Side-chain changes in a nanobody against a bacterial MOSC domain-containing protein

The site on this bacterial MOSC domain-containing protein mixes acidic and aromatic side chains with glycine-rich loops. A binder has to cover the nonpolar parts while compensating polar groups for the water they lose. All structures and binding effects described here were computed rather than measured.

Target sequence: MADLYLYPVEAGGRTGPVRLGWGCPCTKDRSVDEGWDGYPLLERAMMPGERRRLGFVFLCREEAAQALGATDRFYLWEGRWIGEAAVVR

Starting nanobody: QVQLVESGGALVQPGGSLRLSCAASGFTVSDYSMRWYRQAPGKEREWVAGMYLVGSYTSYEDSVKGRFTISRDDARNTVYLQMNSLKPEDTAVYYCNVVKKTFYWGQGTQVTVSS

Computed backbone of the complex, before any changes:
Amino acid sequence: MADLYLYPVEAGGRTGPVRLGWGCPCTKDRSVDEGWDGYPLLERAMMPGERRRLGFVFLCREEAAQALGATDRFYLWEGRWIGEAAVVR
Amino acid sequence: QVQLVESGGALVQPGGSLRLSCAASGFTVSDYSMRWYRQAPGKEREWVAGMYLVGSYTSYEDSVKGRFTISRDDARNTVYLQMNSLKPEDTAVYYCNVVKKTFYWGQGTQVTVSS
Repeated sequence: MADLYLYPVEAGGRTGPVRLGWGCPCTKDRSVDEGWDGYPLLERAMMPGERRRLGFVFLCREEAAQALGATDRFYLWEGRWIGEAAVVR
Repeated sequence: QVQLVESGGALVQPGGSLRLSCAASGFTVSDYSMRWYRQAPGKEREWVAGMYLVGSYTSYEDSVKGRFTISRDDARNTVYLQMNSLKPEDTAVYYCNVVKKTFYWGQGTQVTVSS
């Protein structure tokens, strides 16, 4: 579980919503050294500027859990930083 | 070993079309999300299109929506970007990308749209 925040467009985020089936590389910090594709479990489209508590599914679940679970938050990168997620403990 | 090789970039007139290819090795393209990015001179690399695991879901940056189509050929382990109605602002080096802990990139292929 994580609290996902998609940055609004004026803060450098996406210009349009993300929809069911969308996924994004997730990183431990604001660097693109290592990343894991994460799929937020959306029930409906999510607009830039929105905040939701939801689950994430990762393609390499064990590796992602070890790397991203060791931090309080992770970041979403789509050519630029478009959001962040605070890990719910 | 993961490798991505882009090809198909060319000089083309405005309104023209190109199909880019991204030949992948070291992994199966259908098991991962595959994305295209582009980088114009003096600008940051920007996301263009993505192909995801759920169904045939695809997503596009607003400025290319309706003009570009991402697809793949599983038998050839290759991802494509069909680019129609090309504009001068589409001029860039195009990269395909996969994320498997490491962010893997190809060498890029140059697309130039000019009269």

Numbering is sequential along each chain, not by an antibody scheme. Changes were made to the nanobody, and the partners they contacted belong to the target. Each mutant was built on the running best, initially the starting nanobody, and only improvements were carried forward.

The first mutant, Y52F+Y57S, altered binding loop CDR2, where Tyr52 lay against target Trp22, Gly23 and Tyr39, and Tyr57 against Arg19, Gly21 and Trp22. The predicted interaction lost strength against the starting design. Phe52 lost Gly23, Ser57 made only a hydrogen bond to the Gly21 backbone, and binder Asp62 lost its bond to Thr15. Reduced loop coverage may explain this.

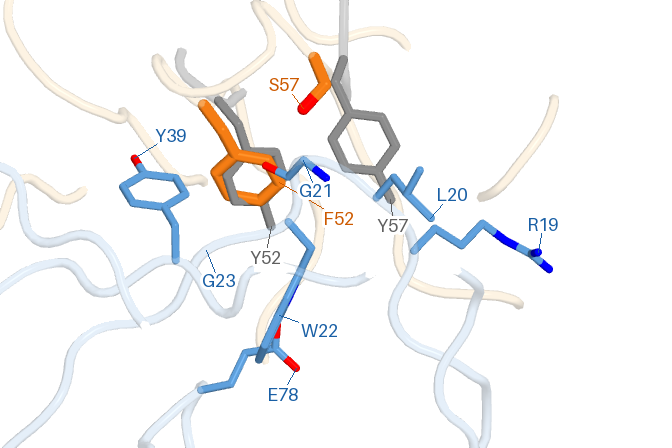
Y52F+Y57S near target Gly21, Trp22 and Tyr39, with old side chains gray, new ones orange and target residues blue. Only one of the repeated predictions is pictured each time, with dashes for its possible hydrogen bonds; the discussion ignores those that don't recur across predictions.

T102L replaced a CDR3 threonine that grazed target Asp33. Introducing it was predicted to leave binding intact. Leucine only brushed Asp33 and Glu34, suggesting a peripheral position.

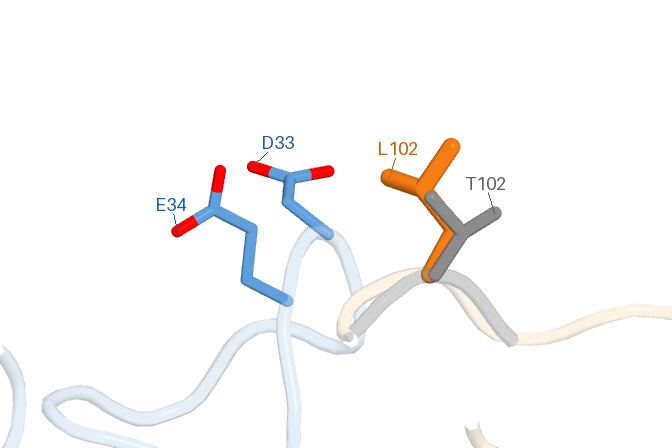
T102L beside target Asp33 and Glu34.

F103R replaced a CDR3 ring nestled among target Pro25, Thr27, Val32, Glu34, Gly35 and Trp77. After this change, computed affinity was far lower. Arginine hydrogen-bonded to the Val32 backbone but packed against only Val32 and Trp77. Despite the nearby acids, this patch apparently preferred a broad nonpolar face to a positive charge.

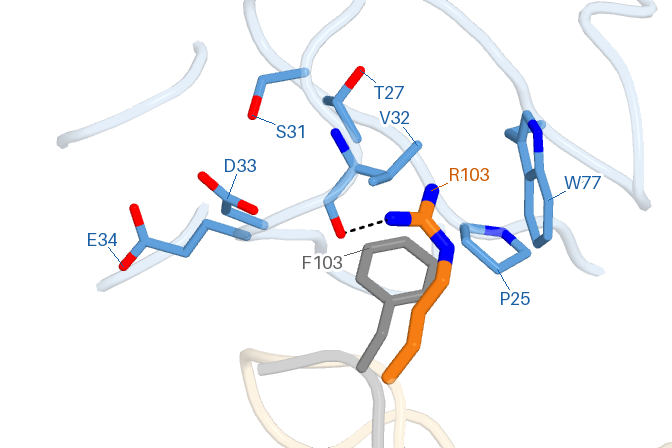
F103R with target Pro25, Val32 and Trp77.

L53E changed a CDR2 leucine resting on target Leu59. Predicted binding strength seemed level with the running best. Glutamate kept that contact and added a hydrogen bond from its backbone to Tyr39, without evident benefit.

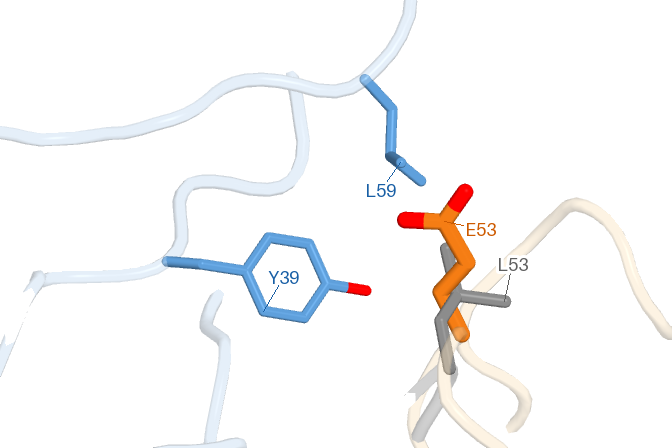
L53E beside target Tyr39 and Leu59.

L53N put an amide at the same Leu59 contact. The modelled interaction kept the strength of the running best. Asparagine also reached Leu59, so a hydrophobic side chain seemed unnecessary here.

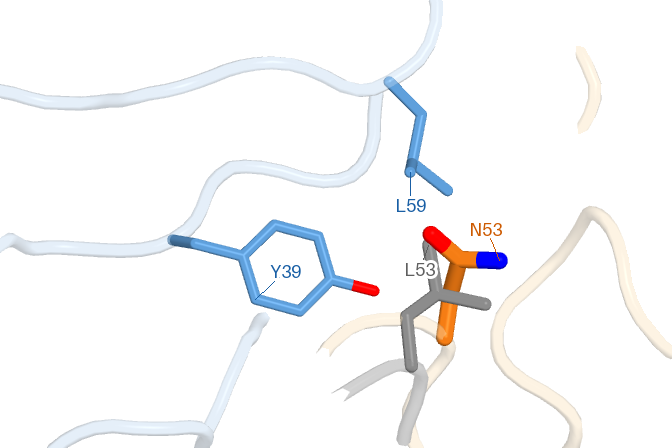
L53N beside target Tyr39 and Leu59.

L53V+G55F shortened that leucine and replaced a CDR2 glycine with no stable partner. The pair was predicted to raise binding and was carried forward. Val53 retained Leu59, while Phe55 covered target Leu20 and Gly21. The added nonpolar contact was a plausible cause, although neither change was tested alone.

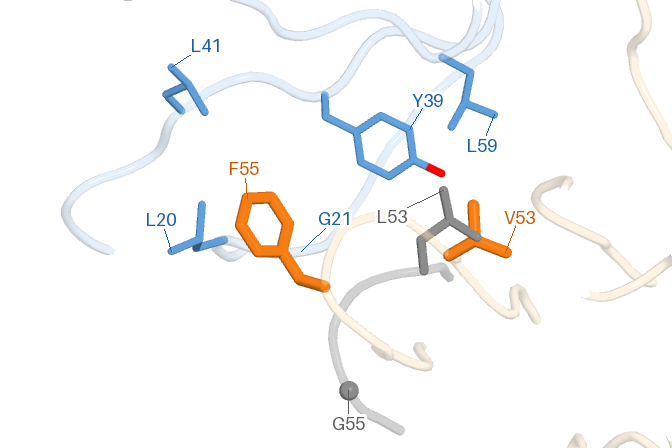
L53V+G55F with target Leu20, Gly21 and Leu59.

S33N changed a CDR1 serine hydrogen-bonded to target Tyr39. Afterward, predicted affinity was higher, and Asn33 joined the running best. It kept that bond and both packed against and hydrogen-bonded to Asp37, although binder Val53 left Leu59. The longer reach toward Asp37 probably helped.

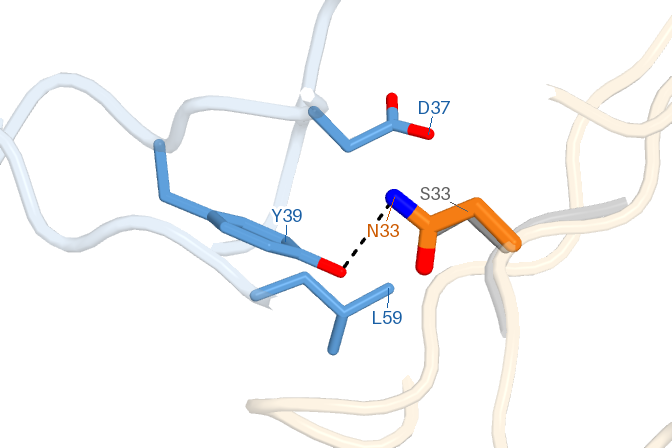
S33N beside target Asp37 and Tyr39.

Y52N+F55I+F103W exchanged three rings: Tyr52 on target Trp22, Gly23 and Tyr39, Phe55 on Leu20, Gly21 and Tyr39, and Phe103 in the Pro25–Trp77 patch. Computed binding seemed far weaker than for the running best. Asn52 hydrogen-bonded to Gly21 and Tyr39 but left Trp22, Ile55 merely grazed Gly21, and Trp103 bonded to the Val32 backbone but lost Asp33 and Gly35. Binder Asn33 and Arg35 also lost hydrogen bonds. The new polar contacts apparently could not offset the disturbed fit.

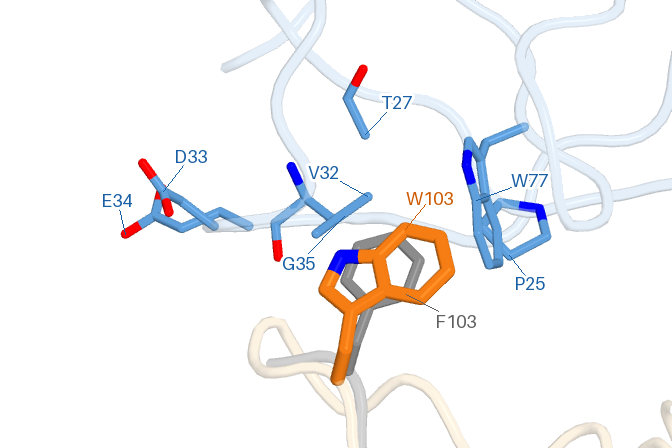
F103W with target Pro25, Val32 and Trp77.

Y52W+F103M enlarged the ring on target Trp22 and removed the one in the Pro25–Trp77 patch. The predicted interaction lost much of its strength. Trp52 kept its partners and added a bond to the Gly23 backbone, whereas Met103 held only Pro25, Val32 and Trp77. Thinner packing at 103 was a likely contributor, though not isolated.

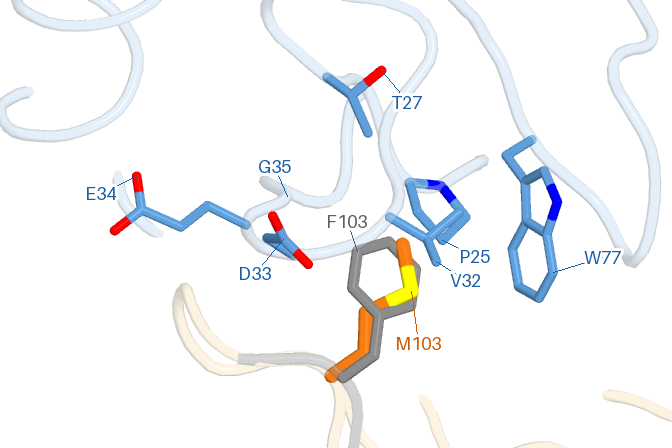
F103M with target Pro25, Val32 and Trp77.

N33M+K101L replaced the asparagine bonded to target Asp37 and Tyr39, and a CDR3 lysine that lay on Trp36 and formed a salt bridge with Glu34. Introducing both was predicted to lower binding sharply. Met33 touched Gly23, Asp37, Tyr39 and Leu59 without hydrogen bonds. Leu101 kept Trp36 and a backbone bond to Gly35 but lost the salt bridge. Both changes probably left target acids poorly compensated.

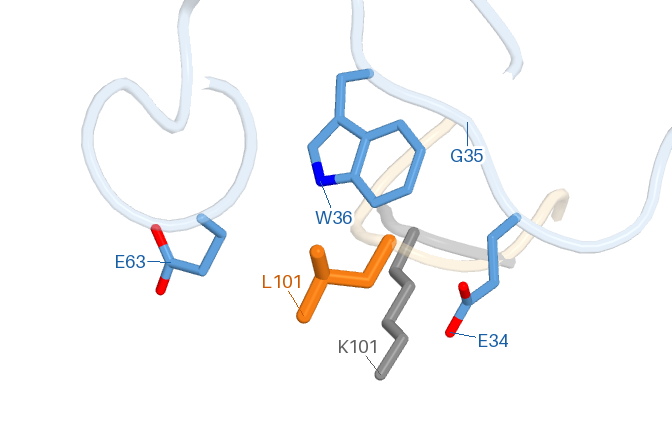
K101L with target Glu34, Gly35, Trp36 and Glu63.

K101R changed the same Glu34-paired lysine alone. After it, modelled affinity was about the same. Arginine reproduced the salt bridge, packing and backbone bond, suggesting that either long cation served.

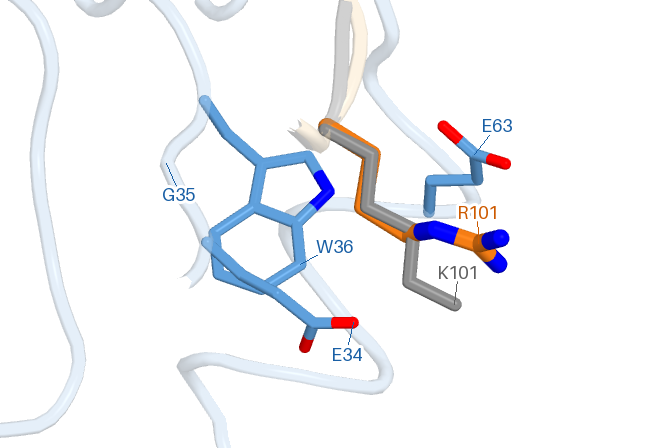
K101R with target Glu34, Gly35 and Trp36.

R35K+V53L+V99D involved all three binding loops. Binder Arg35 had paired with target Asp37, bonded to the Gly23 backbone and touched Pro25; the Val53 backbone had bonded to Tyr39; and Val99 had rested on Pro25 and Gly35. Predicted binding seemed far weaker than for the running best. The complex could not be modelled reliably, so no contacts were available to explain the loss.

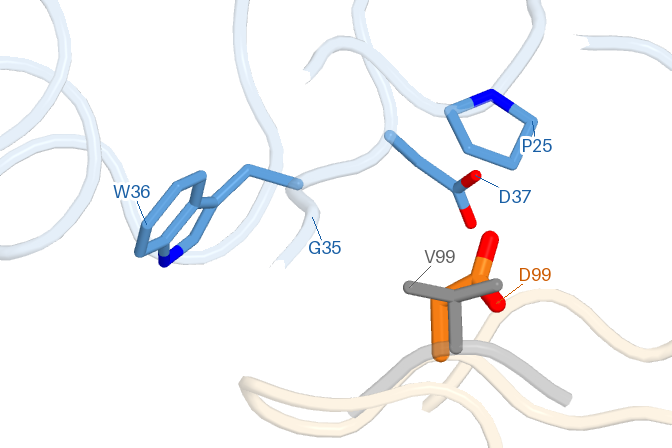
V99D with target Pro25, Gly35 and Asp37.

N33D+V54S changed the amide bonded to target Asp37 and Tyr39, and a CDR2 valine lying on Tyr39. The computed interaction kept roughly its strength. Both new residues hydrogen-bonded to Tyr39, and Asp33 stayed against Asp37 despite their like charges. The serine's added bond may have offset some repulsion.

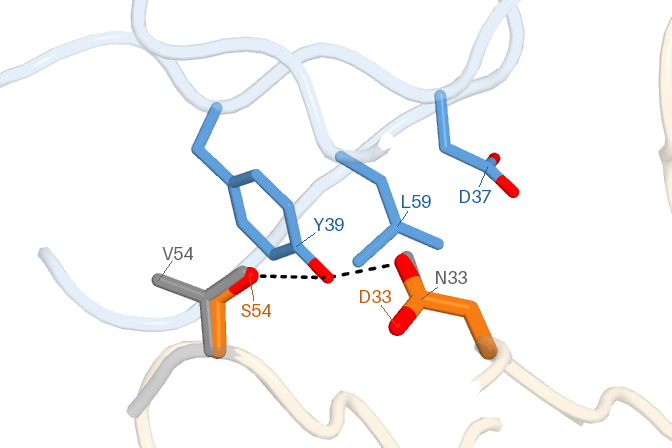
N33D+V54S beside target Asp37 and Tyr39.

D31G+Y32W+V54L replaced two CDR1 residues that skimmed target Leu59, along with the valine on Tyr39. Together they were predicted to raise binding, and all were retained. Gly31 remained marginal, Trp32 settled against Leu59 and Cys60, and Leu54 covered Tyr39 and Val57 while its backbone bonded to Tyr39. The larger side chains plausibly buried more nonpolar surface, but individual contributions were unresolved.

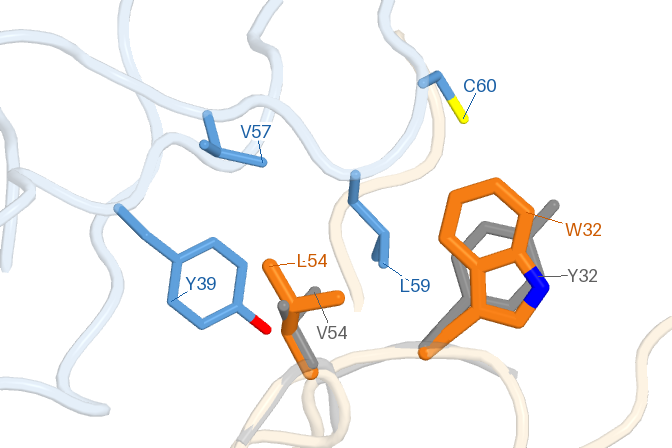
Y32W+V54L with target Tyr39, Val57, Leu59 and Cys60.

G31E+N33D+K101R altered the glycine near target Leu59, the asparagine on Asp37 and Tyr39, and the lysine paired with Glu34. Afterward, expected affinity was about the same. Glu31 stayed peripheral, Asp33 lost the hydrogen bond to Asp37, and Arg101 kept its backbone bond but lost the salt bridge and Trp36. The contacts did not explain this tolerance.

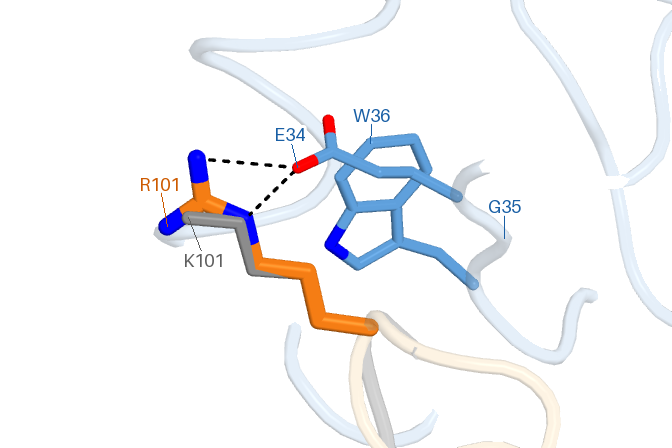
K101R beside target Glu34, Gly35 and Trp36.

R35I+L54V removed the arginine engaging target Gly23, Pro25 and Asp37, and shortened the leucine on Tyr39 and Val57. Modelled binding strength seemed lower than for the running best. Ile35 found no lasting partner, Val54 kept only its packing on Tyr39, and binder Asn33 and Val53 lost hydrogen bonds. Both replacements were probably too short.

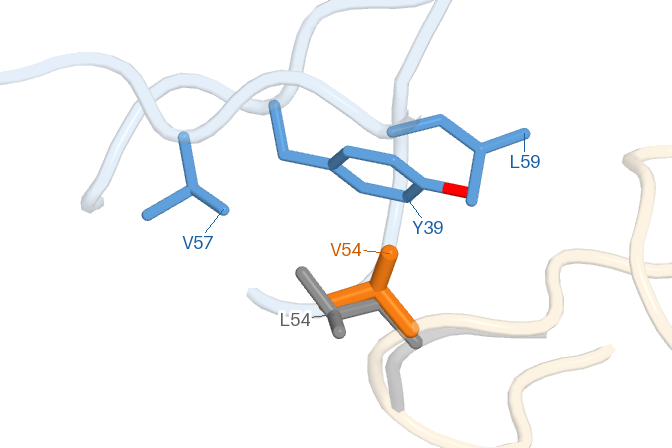
L54V with target Tyr39, Val57 and Leu59.

R35F+S59M replaced that Asp37-paired arginine and a CDR2 serine that scarcely reached target Arg14. The predicted interaction lost strength against the running best. Phe35 only brushed Pro25 and Asp37, while Met59 gained Val18 and Trp22. The new packing apparently fell short of replacing the arginine's polar bonds.

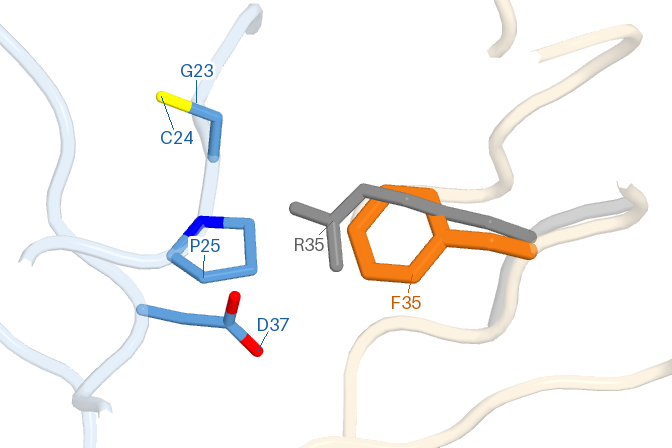
R35F with target Gly23, Pro25 and Asp37.

Y52M+V99I+F103K changed the tyrosine on target Trp22 and Gly23, the valine on Pro25 and Gly35, and the ring in the Pro25–Trp77 patch. Introducing them was predicted to lower binding greatly. Met52 traded Trp22 for Tyr39, Ile99 kept its partners, and Lys103 retained only Trp77. The lost packing echoed F103R, although the other changes may have contributed.

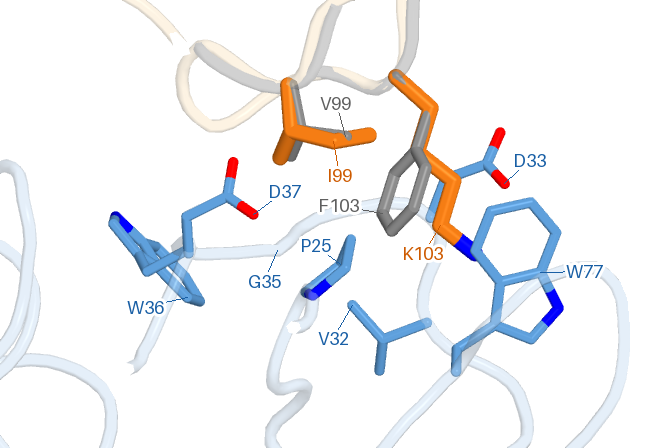
V99I+F103K with target Pro25, Gly35 and Trp77.

The best design overall carried D31G+Y32W+S33N+L53V+V54L+G55F. Its interface was modelled with confidence, and its predicted binding was far stronger than that of the starting nanobody.

Final sequence: QVQLVESGGALVQPGGSLRLSCAASGFTVSGWNMRWYRQAPGKEREWVAGMYVLFSYTSYEDSVKGRFTISRDDARNTVYLQMNSLKPEDTAVYYCNVVKKTFYWGQGTQVTVSS

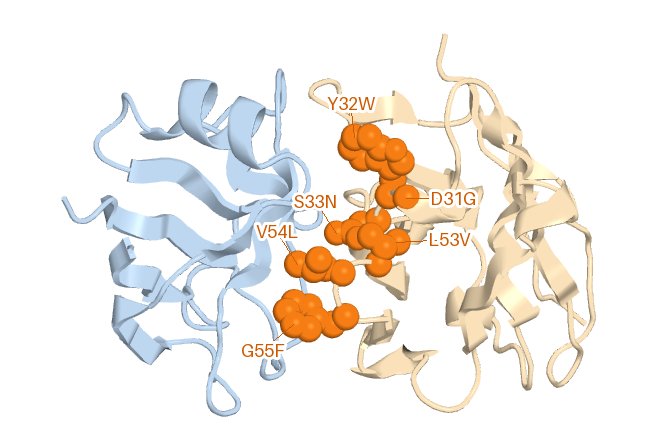
The final complex, with the target pale blue, the binder pale orange and side chains differing from the start as orange spheres.

Overall, the predictions favored a binder with polar partners for the target's acids and broad packing around them. On the polar side, they favored Arg35 and Asn33 facing target Asp37, and lysine or arginine at 101 beside Glu34. For packing, they favored Phe103 between target Pro25 and Trp77, and tyrosines at 52 and 57 on the Trp22 loop. The gains that came with Phe55 on Leu20 and Gly21, Trp32 on Leu59 and Cys60, and Leu54 on Tyr39 and Val57 pointed to bulky nonpolar side chains there, though each arrived with other changes. Binder positions 31, 53 and 102 appeared permissive. The predictions most directly disfavored a cation at 103 and, on the evidence of combined changes, also argued against nonpolar replacements at 33, 35 and 101 or loss of the CDR2 rings.